# Mutating an Antibody Fv Against an Arm DNA-Binding Domain-Containing Protein

The target is an Arm DNA-binding domain-containing protein from Bacteroidota, and the sequence shown may be one domain of it.

Target sequence: MLEKSFGLLYYLKQTKNQKNENRYIYLRITVDGERREISTKRQWISDQWNAQLGRTTGISEEAKELHSYLDLVSVKVYRAKTKLLEDNKPVTAENIKDVLIGKDEKKFHHGSISTS

Starting antibody Fv, heavy chain (HC) and light chain (LC), each numbered sequentially from its first residue: VH: QVQLTESGPGLVAPSQSLSITCTVSGFSLTNLEVHWVRQPPGKGLEWLVVIFDGGLKFYNSALKSRLSISKDNSKSQVFLKMNSLQTDDTAMYYCARLLSGFYWGQGTTLTVSS VL: DIELTQSPATLSVTPGDSVSLSCRASQSTISDLHWYQQKSHESPRLLIKYAKKPESGIPSRFSGSGSGTDFTLSINSVETEDFGMYFCQQAFSVRYTFGGGTKLEIK

Modelled complex:
Amino acid sequence: MLEKSFGLLYYLKQTKNQKNENRYIYLRITVDGERREISTKRQWISDQWNAQLGRTTGISEEAKELHSYLDLVSVKVYRAKTKLLEDNKPVTAENIKDVLIGKDEKKFHHGSISTS
Amino acid sequence: QVQLTESGPGLVAPSQSLSITCTVSGFSLTNLEVHWVRQPPGKGLEWLVVIFDGGLKFYNSALKSRLSISKDNSKSQVFLKMNSLQTDDTAMYYCARLLSGFYWGQGTTLTVSS
Amino acid sequence: DIELTQSPATLSVTPGDSVSLSCRASQSTISDLHWYQQKSHESPRLLIKYAKKPESGIPSRFSGSGSGTDFTLSINSVETEDFGMYFCQQAFSVRYTFGGGTKLEIK
């Protein structure tokens, strides 16, 4: 139980939906059942998205670049978690999000992810 | 107190596979990441791989076809495997924390020789 | 991958001299750049983290500067225990990289 407390999922933000369109990719951070969501500010066409894997189905150069970017975002989440642990602060989805978007201590290594 | 200790076979023949173990204490593999770095004799440091607490892994681009990493959280052990060893894989191999609380093991020497 | 180029490769000095070691990145690391010292037969030792922040216990004669792509490690009044190898390391990308190193040796 204690060890299963941390999850990441990339998903396409629902809009009007129903048709094949570009949608924003969001990251859901789950810690002990608490969830917070951050925009990656990237888009992908919905019929080329694998919802279970949180990845595109494509092998194009654009798909590879997107996956590299999502990998960097994932690494920044782990770095935020480690920063909280180092500072003896609670590891919560809210605190991780705050570190990622630059609310915590105002000094985040220029890897902050803005949300709209 | 954080400690990382590497152990490995020491001497291996070319074309064989390597398995090196990093045993950690003072922190939990369910909370923090571990990296592997190598250093050929008289040369610089080469980053190899990271495994994060959730199991996410990233490998050195040039070596990824030959590397794999895994861990056993309950034994506090991280395992590095490298296939198809060549003489230029001869190096000191370190496990380390490189994100926060920068800690290095003392390293273990691998010699790849006929 | 981000390449780090350290210069000079070797720096020969007399104790008491002040020196500067350069690390140039192939693309911006912003300030996610660390400096290590390594003496013969030892593991690397962190000196400066995040370009400018000394690690606890590091002598004040060590300092870091720079951002983006150009970084400098400065040693004011080199002491005999400072001779050895110095490496920069970027921690900006998913895959870390190290510079090739600068050897600081006695003249």
């Amino acid at each position: 139980m204690l060890e299963k407390s941390f999850g990441l999922l990339y998903y396409l933000k629902q809009t009007k939906n129903q048709k094949n369109e570009n949608r924003y990719i969001y990251l859901r951070i789950t810690v002990d059942g608490e969830r917070r969501e951050i925009s990656t500010k990237r888009q992908w066409i919905s019929d080329q998205w694998n919802a279970q894997l949180g990845r595109t189905t494509g092998i194009s150069e654009e798909a590879k670049e997107l996956h590299s970017y999502l990998d960097l975002v994932s690494v920044k989440v782990y770095r935020a978690k480690t920063k909280l642990l180092e500072d003896n602060k609670p590891v919560t989805a809210e605190n991780i999000k705050d570190v990622l978007i630059g609310k915590d201590e105002k000094k985040f290594h220029h890897g902050s992810i803005s949300t709209s | 107190q954080v400690q990382l200790t590497e152990s490995g076979p020491g001497l291996v023949a070319p074309s064989q596979s390597l398995s090196i173990t990093c045993t950690v204490s003072g922190f939990s593999l369910t909370n923090l990441e571990v990296h592997w770095v190598r250093q050929p004799p008289g040369k610089g440091l080469e980053w190899l791989v990271v495994i994060f607490d959730g199991g996410l892994k990233f490998y050195n681009s040039a070596l990824k076809s030959r590397l794999s990493i895994s861990k056993d959280n309950s034994k506090s052990q991280v395992f590095l495997k490298m296939n198809s060893l060549q003489t230029d894989d001869t190096a000191m191999y370190y496990c380390a924390r490189l994100l926060s609380g920068f800690y290095w093991g003392q390293g273990t020497t691998l010699t790849v020789s006929s | 991958d981000i390449e780090l180029t350290q210069s000079p490769a070797t720096l020969s000095v007399t104790p008491g001299d002040s020196v500067s070691l350069s690390c140039r990145a192939s693309q911006s690391t912003i300030s996610d750049l660390h400096w290590y010292q390594q003496k013969s037969h030892e593991s690397p030792r962190l000196l400066i983290k995040y370009a400018k922040k000394p690690e606890s216990g590091i002598p004040s004669r060590f300092s870091g500067s720079g951002s983006g792509t150009d970084f400098t490690l400065s040693i004011n009044s080199v002491e005999t225990e400072d001779f050895g190898m110095y490496f920069c390391q970027q921690a900006f990308s998913v895959r870390y990289t190290f510079g090739g190193g600068t050897k600081l040796e006695i003249k």

Every structure described here is a computed model, and every verdict on binding comes from a predicted quality of the interface, not from a measurement.

## The Light Chain's Third Loop and the Tip of CDR-H2

The first candidate carried the mutation LC Y96D in CDR-L3. In the starting design, which served as the first reference, LC Tyr96 made only slight contact with target Arg79. The candidate was a poorer predicted binder, so the reference stayed as it was. LC Asp96 had no lasting contact with the target. LC Asp32 gained a salt bridge to target Arg79, but the backbone hydrogen bonds from LC Phe92 and LC Ser93 to that same arginine disappeared, as did the contact between HC Leu99 and target Thr82. A likely reading is that the new charge pairing did not make up for the contacts lost around it.

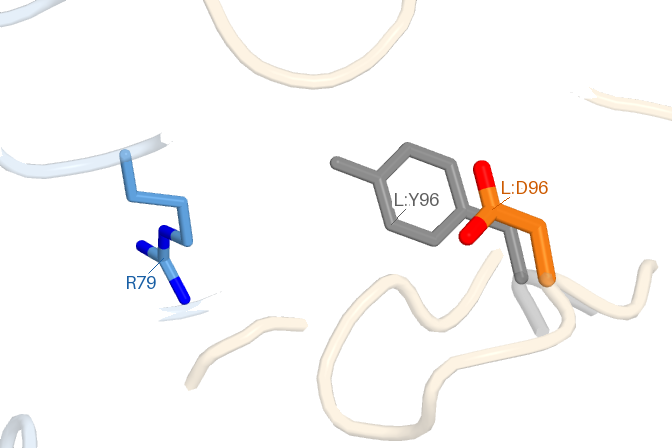
LC Y96D beside target Arg79, with the old side chain in gray, the new one in orange and the target residue in blue. In every panel, a dashed line is a polar contact in that particular model; the description keeps to bonds found in a majority of the models.

The next mutation, HC G54W, fell in CDR-H2, where HC Gly54 lightly touched target Tyr78. Predicted affinity decreased sharply, and the reference was kept. The model did not settle on a reliable placement for this candidate, so no new contacts can be read from it. One inference is that a large, rigid aromatic side chain was hard to fit where glycine had none.

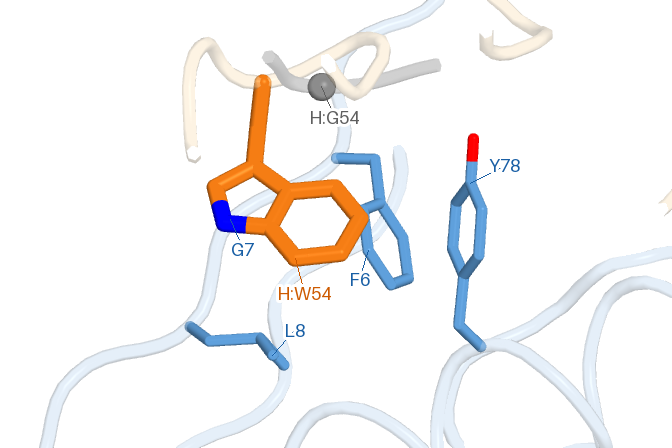
HC G54W near target Phe6, Gly7, Leu8 and Tyr78.

HC G54Y put a different aromatic residue at the same position, again replacing the glycine that lightly touched target Tyr78. This candidate, too, was expected to be a much weaker binder than the unchanged reference. Its placement was also too uncertain to interpret. Tyrosine is smaller than tryptophan and has a polar hydroxyl, yet the result was similar, which suggests that the bulky ring itself was the difficulty.

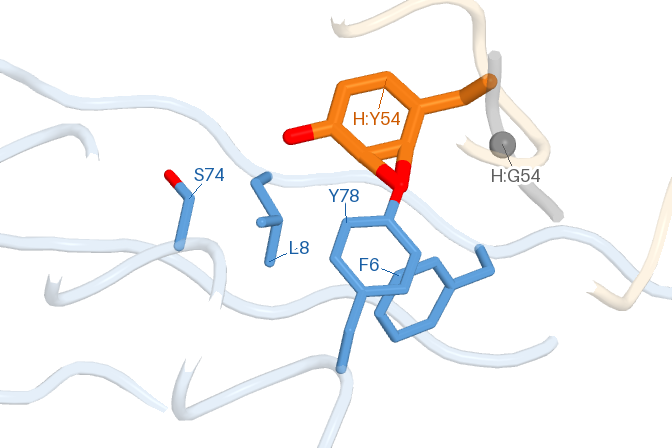
HC G54Y near target Phe6, Leu8, Ser74 and Tyr78.

## CDR-L1, Alone and Together with CDR-H2

LC D32E lengthened an acidic side chain in CDR-L1 while keeping its negative charge. In the reference, LC Asp32 grazed target His109. Predicted affinity was essentially unchanged, and the reference remained in place. LC Glu32 held no lasting contact with the target. Since the original touch was already slight, its loss probably cost little.

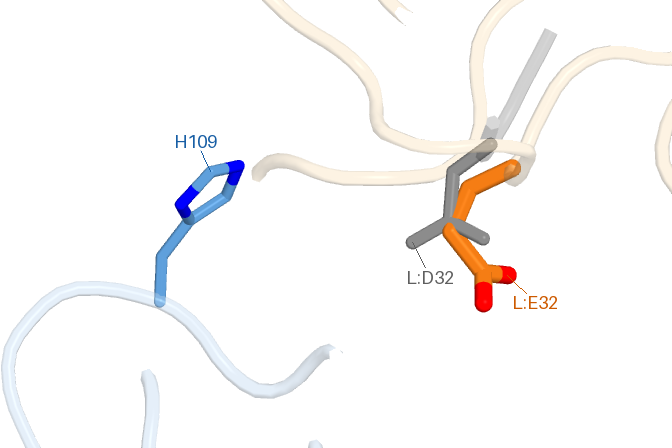
LC D32E beside target His109.

In the same loop, LC I30E replaced a greasy residue with an acidic one. LC Ile30 had rested against target His110. The candidate was predicted to bind about as tightly as the reference, which was retained. LC Glu30 made a light contact with target His109 instead, and HC Leu32 lost its contact with target Thr82. Neither change seems to have mattered much to the prediction, which suggests that the hydrophobic contact of LC Ile30 was not essential.

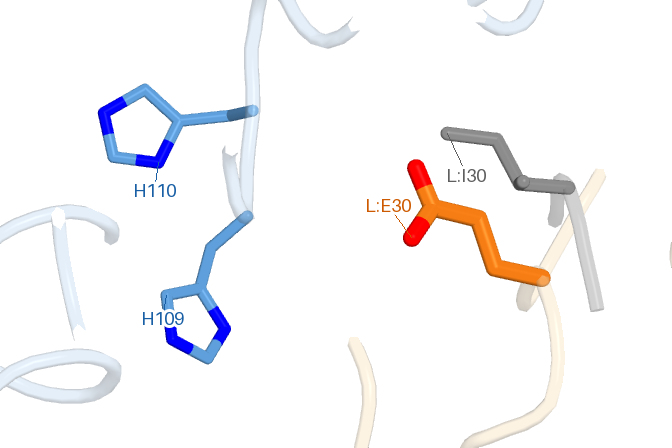
LC I30E near target His109 and His110.

Two mutations came together in the next candidate: HC F52V in CDR-H2 and LC D32N in CDR-L1. HC Phe52 lay against target Val75 and Tyr78, while LC Asp32 only grazed target His109. The pair was predicted to diminish binding, and the reference did not change. HC Val52 still met target Val75 and Tyr78, but LC Asn32 had no lasting contact, and the whole binder shifted on the target. HC Glu33 gained a salt bridge to target Arg79, HC Leu56 exchanged target Tyr78 for Asp71, and HC Ile58's predecessor, HC Phe58, reached target Leu72. In return, the backbone hydrogen bonds from LC Ala91 and LC Phe92 to target Arg79 were lost. Valine's smaller, non-aromatic side chain may have anchored the loop less well, but the two mutations were not separated.

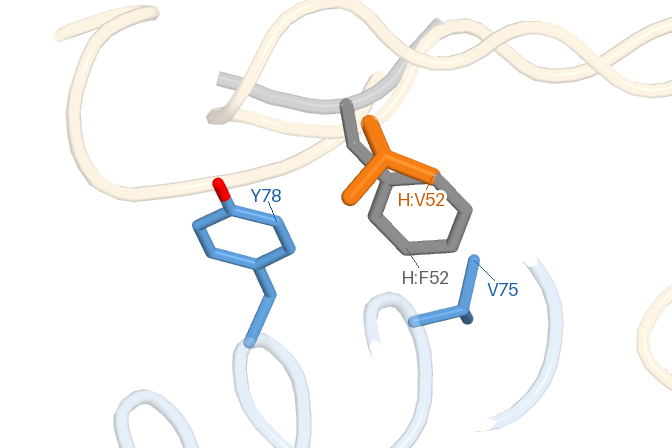
HC F52V near target Val75 and Tyr78, with the old binder laid onto the new pose.

The following candidate combined HC F52R with LC D32H, at the same two positions. The side chains replaced were again the phenylalanine against target Val75 and Tyr78 and the aspartate near target His109. This time predicted affinity decreased by a large margin, and the reference stood. No dependable placement emerged, so the new contacts are unknown. Both mutations removed a side chain suited to its surroundings and brought in a more basic one; arginine's charge may sit poorly against hydrophobic Val75, though the pair cannot be credited or blamed piece by piece.

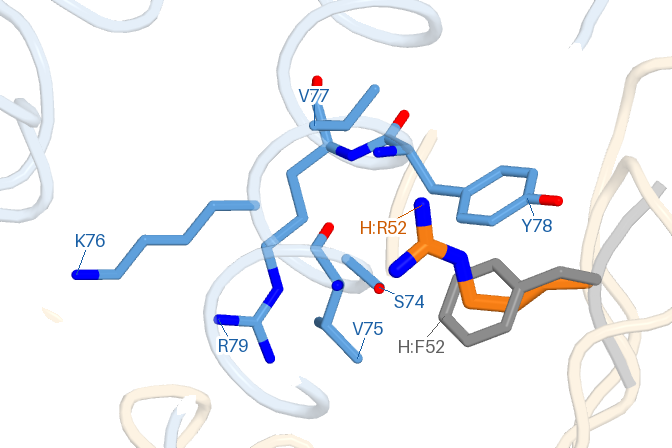
HC F52R laid onto the earlier design's pose, near target Ser74, Val75, Lys76, Val77, Tyr78 and Arg79.

## Around CDR-H2, from Position 58 to the Light Chain

HC F58I exchanged an aromatic residue for a smaller aliphatic one. HC Phe58 had been in contact with target Asp71 and Val75. The candidate was a better predicted binder, and it became the new reference. HC Ile58 kept both of those contacts. Nearby, HC Leu56 gained contact with target Ser74 and HC Ser100 with target Thr82, while LC Val94 lost contact with target Asp71. The smaller side chain may have given its neighbors room to settle closer to the target.

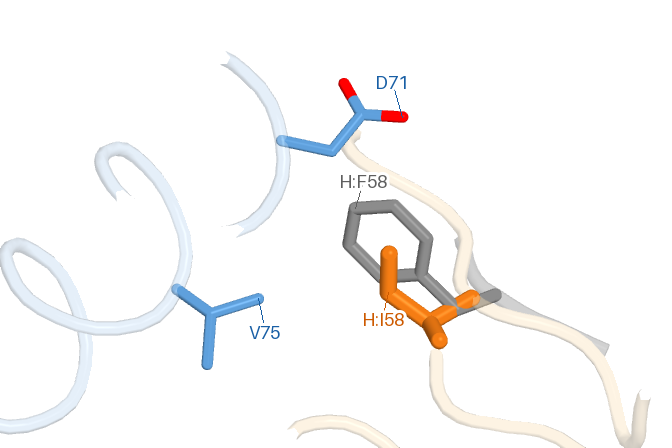
HC F58I beside target Asp71 and Val75.

On this new reference, LC Y50H altered CDR-L2. LC Tyr50 had no lasting contact with the target. The mutation is expected to leave binding much as it was, and the reference was not replaced. LC His50 made no lasting contact either, which fits a position outside the working interface.

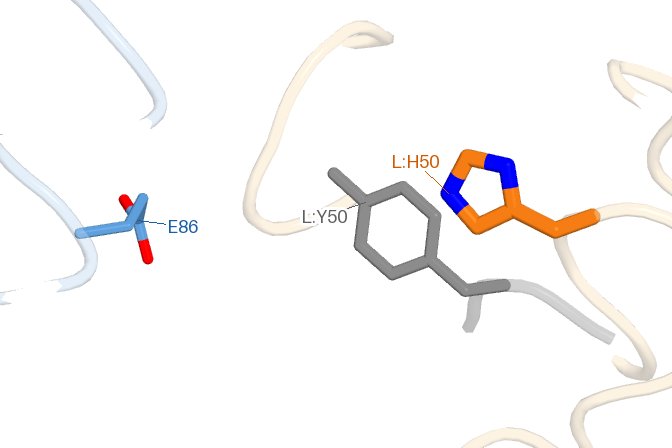
LC Y50H, with target Glu86 drawn.

HC D53Q returned to CDR-H2, where HC Asp53 lay against target Tyr78 and formed a salt bridge with target Lys81. The candidate was predicted to bind more weakly, leaving the reference unchanged. HC Gln53 still touched target Tyr78, but the salt bridge was gone, because glutamine is neutral. HC Asn31 gained a contact with target Glu3. The lost charge pairing is the most direct explanation for the decline.

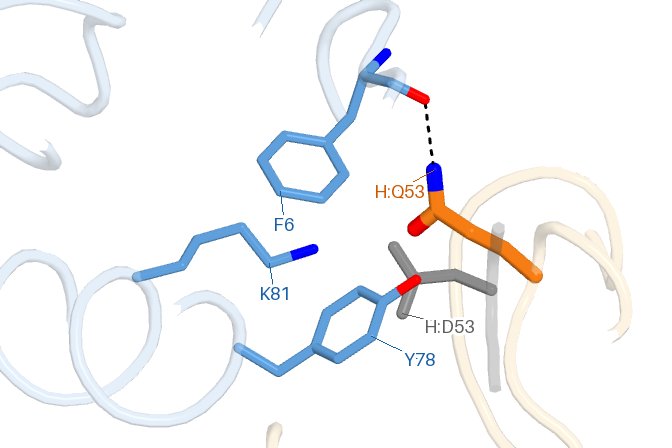
HC D53Q near target Phe6, Tyr78 and Lys81.

The next candidate joined HC F52V to LC Y96Q. HC Phe52 made its usual contact with target Val75 and Tyr78, and LC Tyr96 lightly touched target Arg79. The combination is expected to be a far weaker binder, and the reference was kept. The model was too uncertain to show where the new side chains went. Both mutations replaced an aromatic ring, so a loss of aromatic surface is a plausible cause, but this candidate cannot show which replacement mattered more.

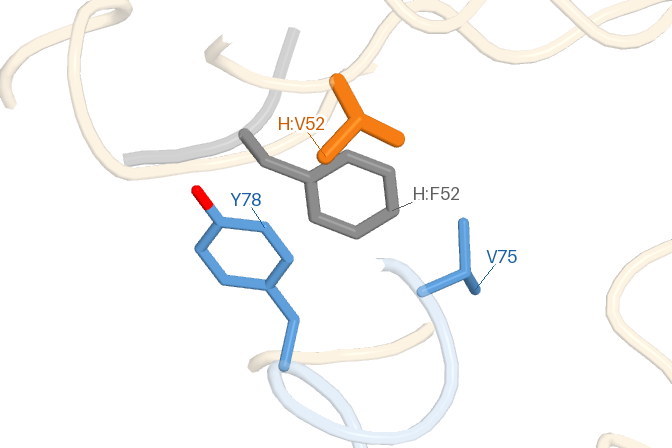
HC F52V near target Val75 and Tyr78.

## CDR-H1 and Light Chain Position 96

HC L32Y changed a residue in CDR-H1. In the current reference, HC Leu32 made only faint contact with target Leu85. Predicted affinity increased, and this candidate became the reference. HC Tyr32 lay against target Thr82, Leu85 and Glu86 and formed a hydrogen bond with target Glu86, although HC Ser100 lost its contact with target Thr82. Tyrosine probably suited this spot because it offers both a broad ring and a polar hydroxyl, where leucine offers only a greasy side chain.

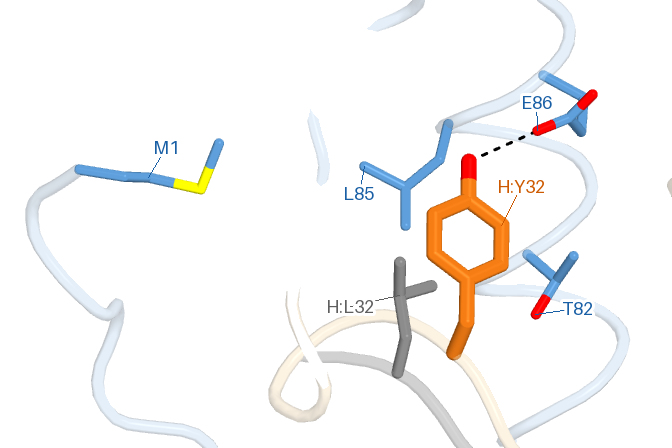
HC L32Y near target Met1, Thr82, Leu85 and Glu86.

LC Y96F then removed only a hydroxyl from the tyrosine that lightly touched target Arg79. The candidate was predicted to match the reference, which was not displaced. LC Phe96 kept the same light touch, while HC Leu99 lost its contact with target Thr82. The likely inference is that the hydroxyl was not needed here.

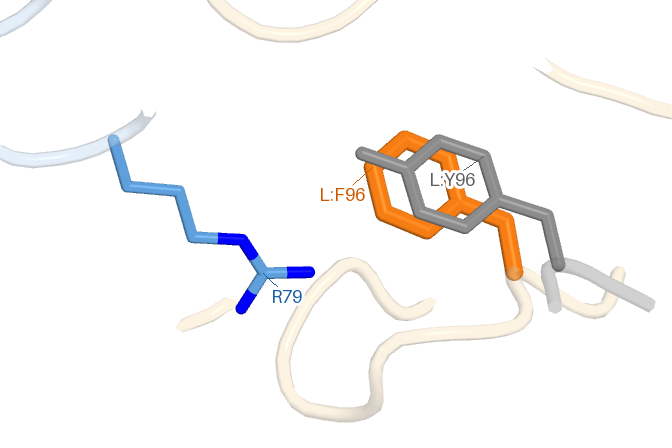
LC Y96F beside target Arg79.

HC T30P placed a proline in CDR-H1. HC Thr30 had rested against target Glu3, and its backbone formed a hydrogen bond with target Lys81. The mutation was predicted to diminish binding, so the reference held. HC Pro30 only skimmed target Lys81, without the hydrogen bond, and HC Tyr32 lost contact with target Leu85. Proline's ring restricts the backbone, which may have disturbed this part of the loop.

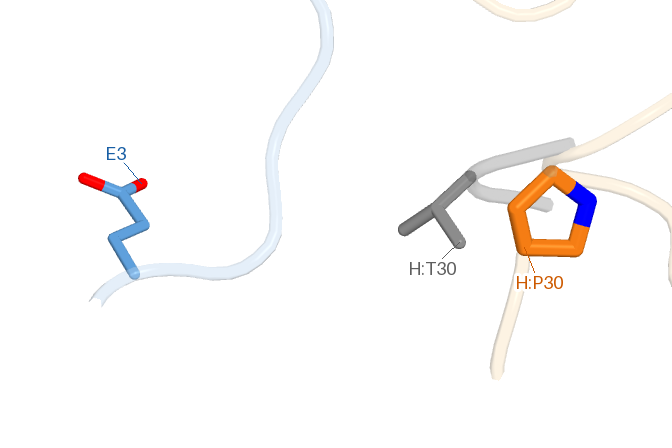
HC T30P beside target Glu3.

## The Third Loops and Their Neighbors

HC L99A in CDR-H3 was paired with LC S93P in CDR-L3. HC Leu99 had lain against target Arg79 and Thr82, and the backbone of LC Ser93 had formed a hydrogen bond with target Arg79. Together the mutations are predicted to boost binding, and the candidate became the reference. HC Ala99 kept only a slight contact with target Arg79. LC Pro93 retained its backbone hydrogen bond and added contact with target Leu72. Elsewhere, the HC Asn31 backbone formed a hydrogen bond with target Thr82, HC Glu33 a salt bridge with target Arg79, and HC Ser100 a hydrogen bond with target Glu86; HC Tyr32 lost contact with target Leu85. The smaller alanine may have let these polar partners approach, but the share owed to each mutation is unknown.

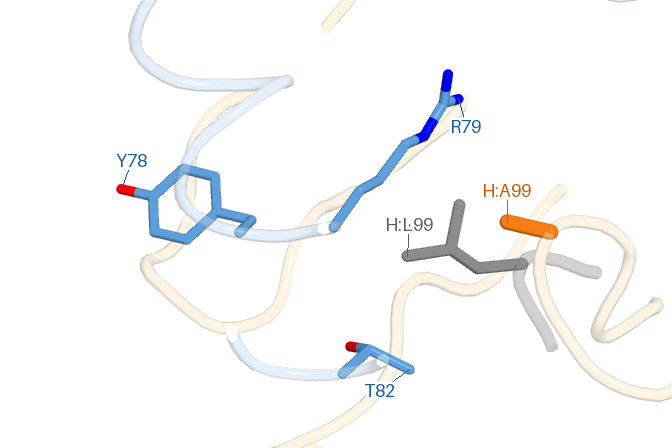
HC L99A near target Tyr78, Arg79 and Thr82.

HC G54K brought a long, flexible, charged side chain to the position of the glycine that lightly touched target Tyr78. Predicted affinity did not shift noticeably, and the reference was retained. HC Lys54 lay against target Phe6 and Tyr78, and its side chain formed a hydrogen bond with the backbone of target Phe6. The contacts alone do not explain why these additions brought no predicted gain.

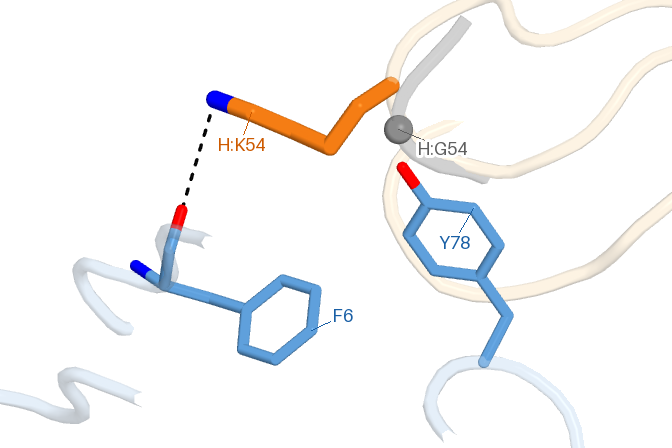
HC G54K near target Phe6 and Tyr78.

Another candidate combined HC S100R in CDR-H3 with LC I30T in CDR-L1. HC Ser100 formed a hydrogen bond with target Glu86, and LC Ile30 lightly touched target His109. The pair was a poorer predicted binder than the reference, which stayed in place. HC Arg100 lay against target Thr82, Lys83 and Glu86 but without the serine's hydrogen bond, and LC Thr30 had no lasting contact. Crowding a positive arginine near target Lys83 may have been unfavorable, though the two mutations were not tested apart.

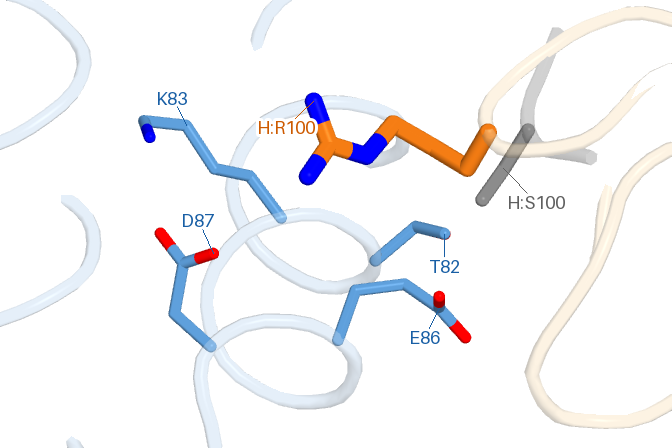
HC S100R near target Thr82, Lys83, Glu86 and Asp87.

## What This Target Wants from a Binder

The best design overall was the last reference, carrying HC L32Y, HC F58I, HC L99A and LC S93P. It is expected to be a far stronger binder than the starting design.

Final design: VH: QVQLTESGPGLVAPSQSLSITCTVSGFSLTNYEVHWVRQPPGKGLEWLVVIFDGGLKIYNSALKSRLSISKDNSKSQVFLKMNSLQTDDTAMYYCARLASGFYWGQGTTLTVSS VL: DIELTQSPATLSVTPGDSVSLSCRASQSTISDLHWYQQKSHESPRLLIKYAKKPESGIPSRFSGSGSGTDFTLSINSVETEDFGMYFCQQAFPVRYTFGGGTKLEIK

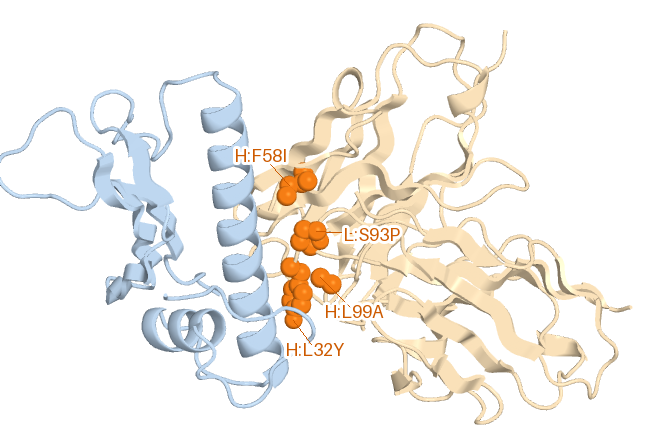
The whole final complex, with the target in pale blue, the binder in pale orange and the side chains that differ from the start as orange spheres.

The predictions favor a heavy chain that matches the target's helices in both shape and charge. At HC position 32, they favor tyrosine over leucine, with its ring against target Thr82 and Glu86 and a hydrogen bond to the latter. At HC position 53, an acidic residue is favored to pair with target Lys81; neutral glutamine fared worse. HC Glu33 forms a salt bridge with target Arg79 in the final model, although that position was never mutated.

At HC position 58, isoleucine is favored over phenylalanine. HC Phe52 looks worth keeping against target Val75 and Tyr78, but its replacements were tried only alongside light chain mutations, so that lesson is tentative. HC position 54 is predicted to accept glycine or lysine, while tryptophan and tyrosine are best avoided. At HC position 30, threonine is favored over proline.

In the third loops, alanine at HC position 99 and proline at LC position 93 are favored as a pair, with no verdict on either alone. HC Ser100, hydrogen-bonded to target Glu86, seems a safer choice than arginine, though arginine was tested only with LC I30T. At LC position 96, tyrosine and phenylalanine are predicted to serve equally well and aspartate less well; glutamine was not tested alone.

The other light chain positions appear more forgiving. Glutamate was predicted to be as good as aspartate at LC position 32 and as good as isoleucine at LC position 30, and histidine matched tyrosine at LC position 50. Above all, the predictions favor keeping the charge pairs and hydrogen bonds to the target's helices, and avoiding bulky rings at HC position 54.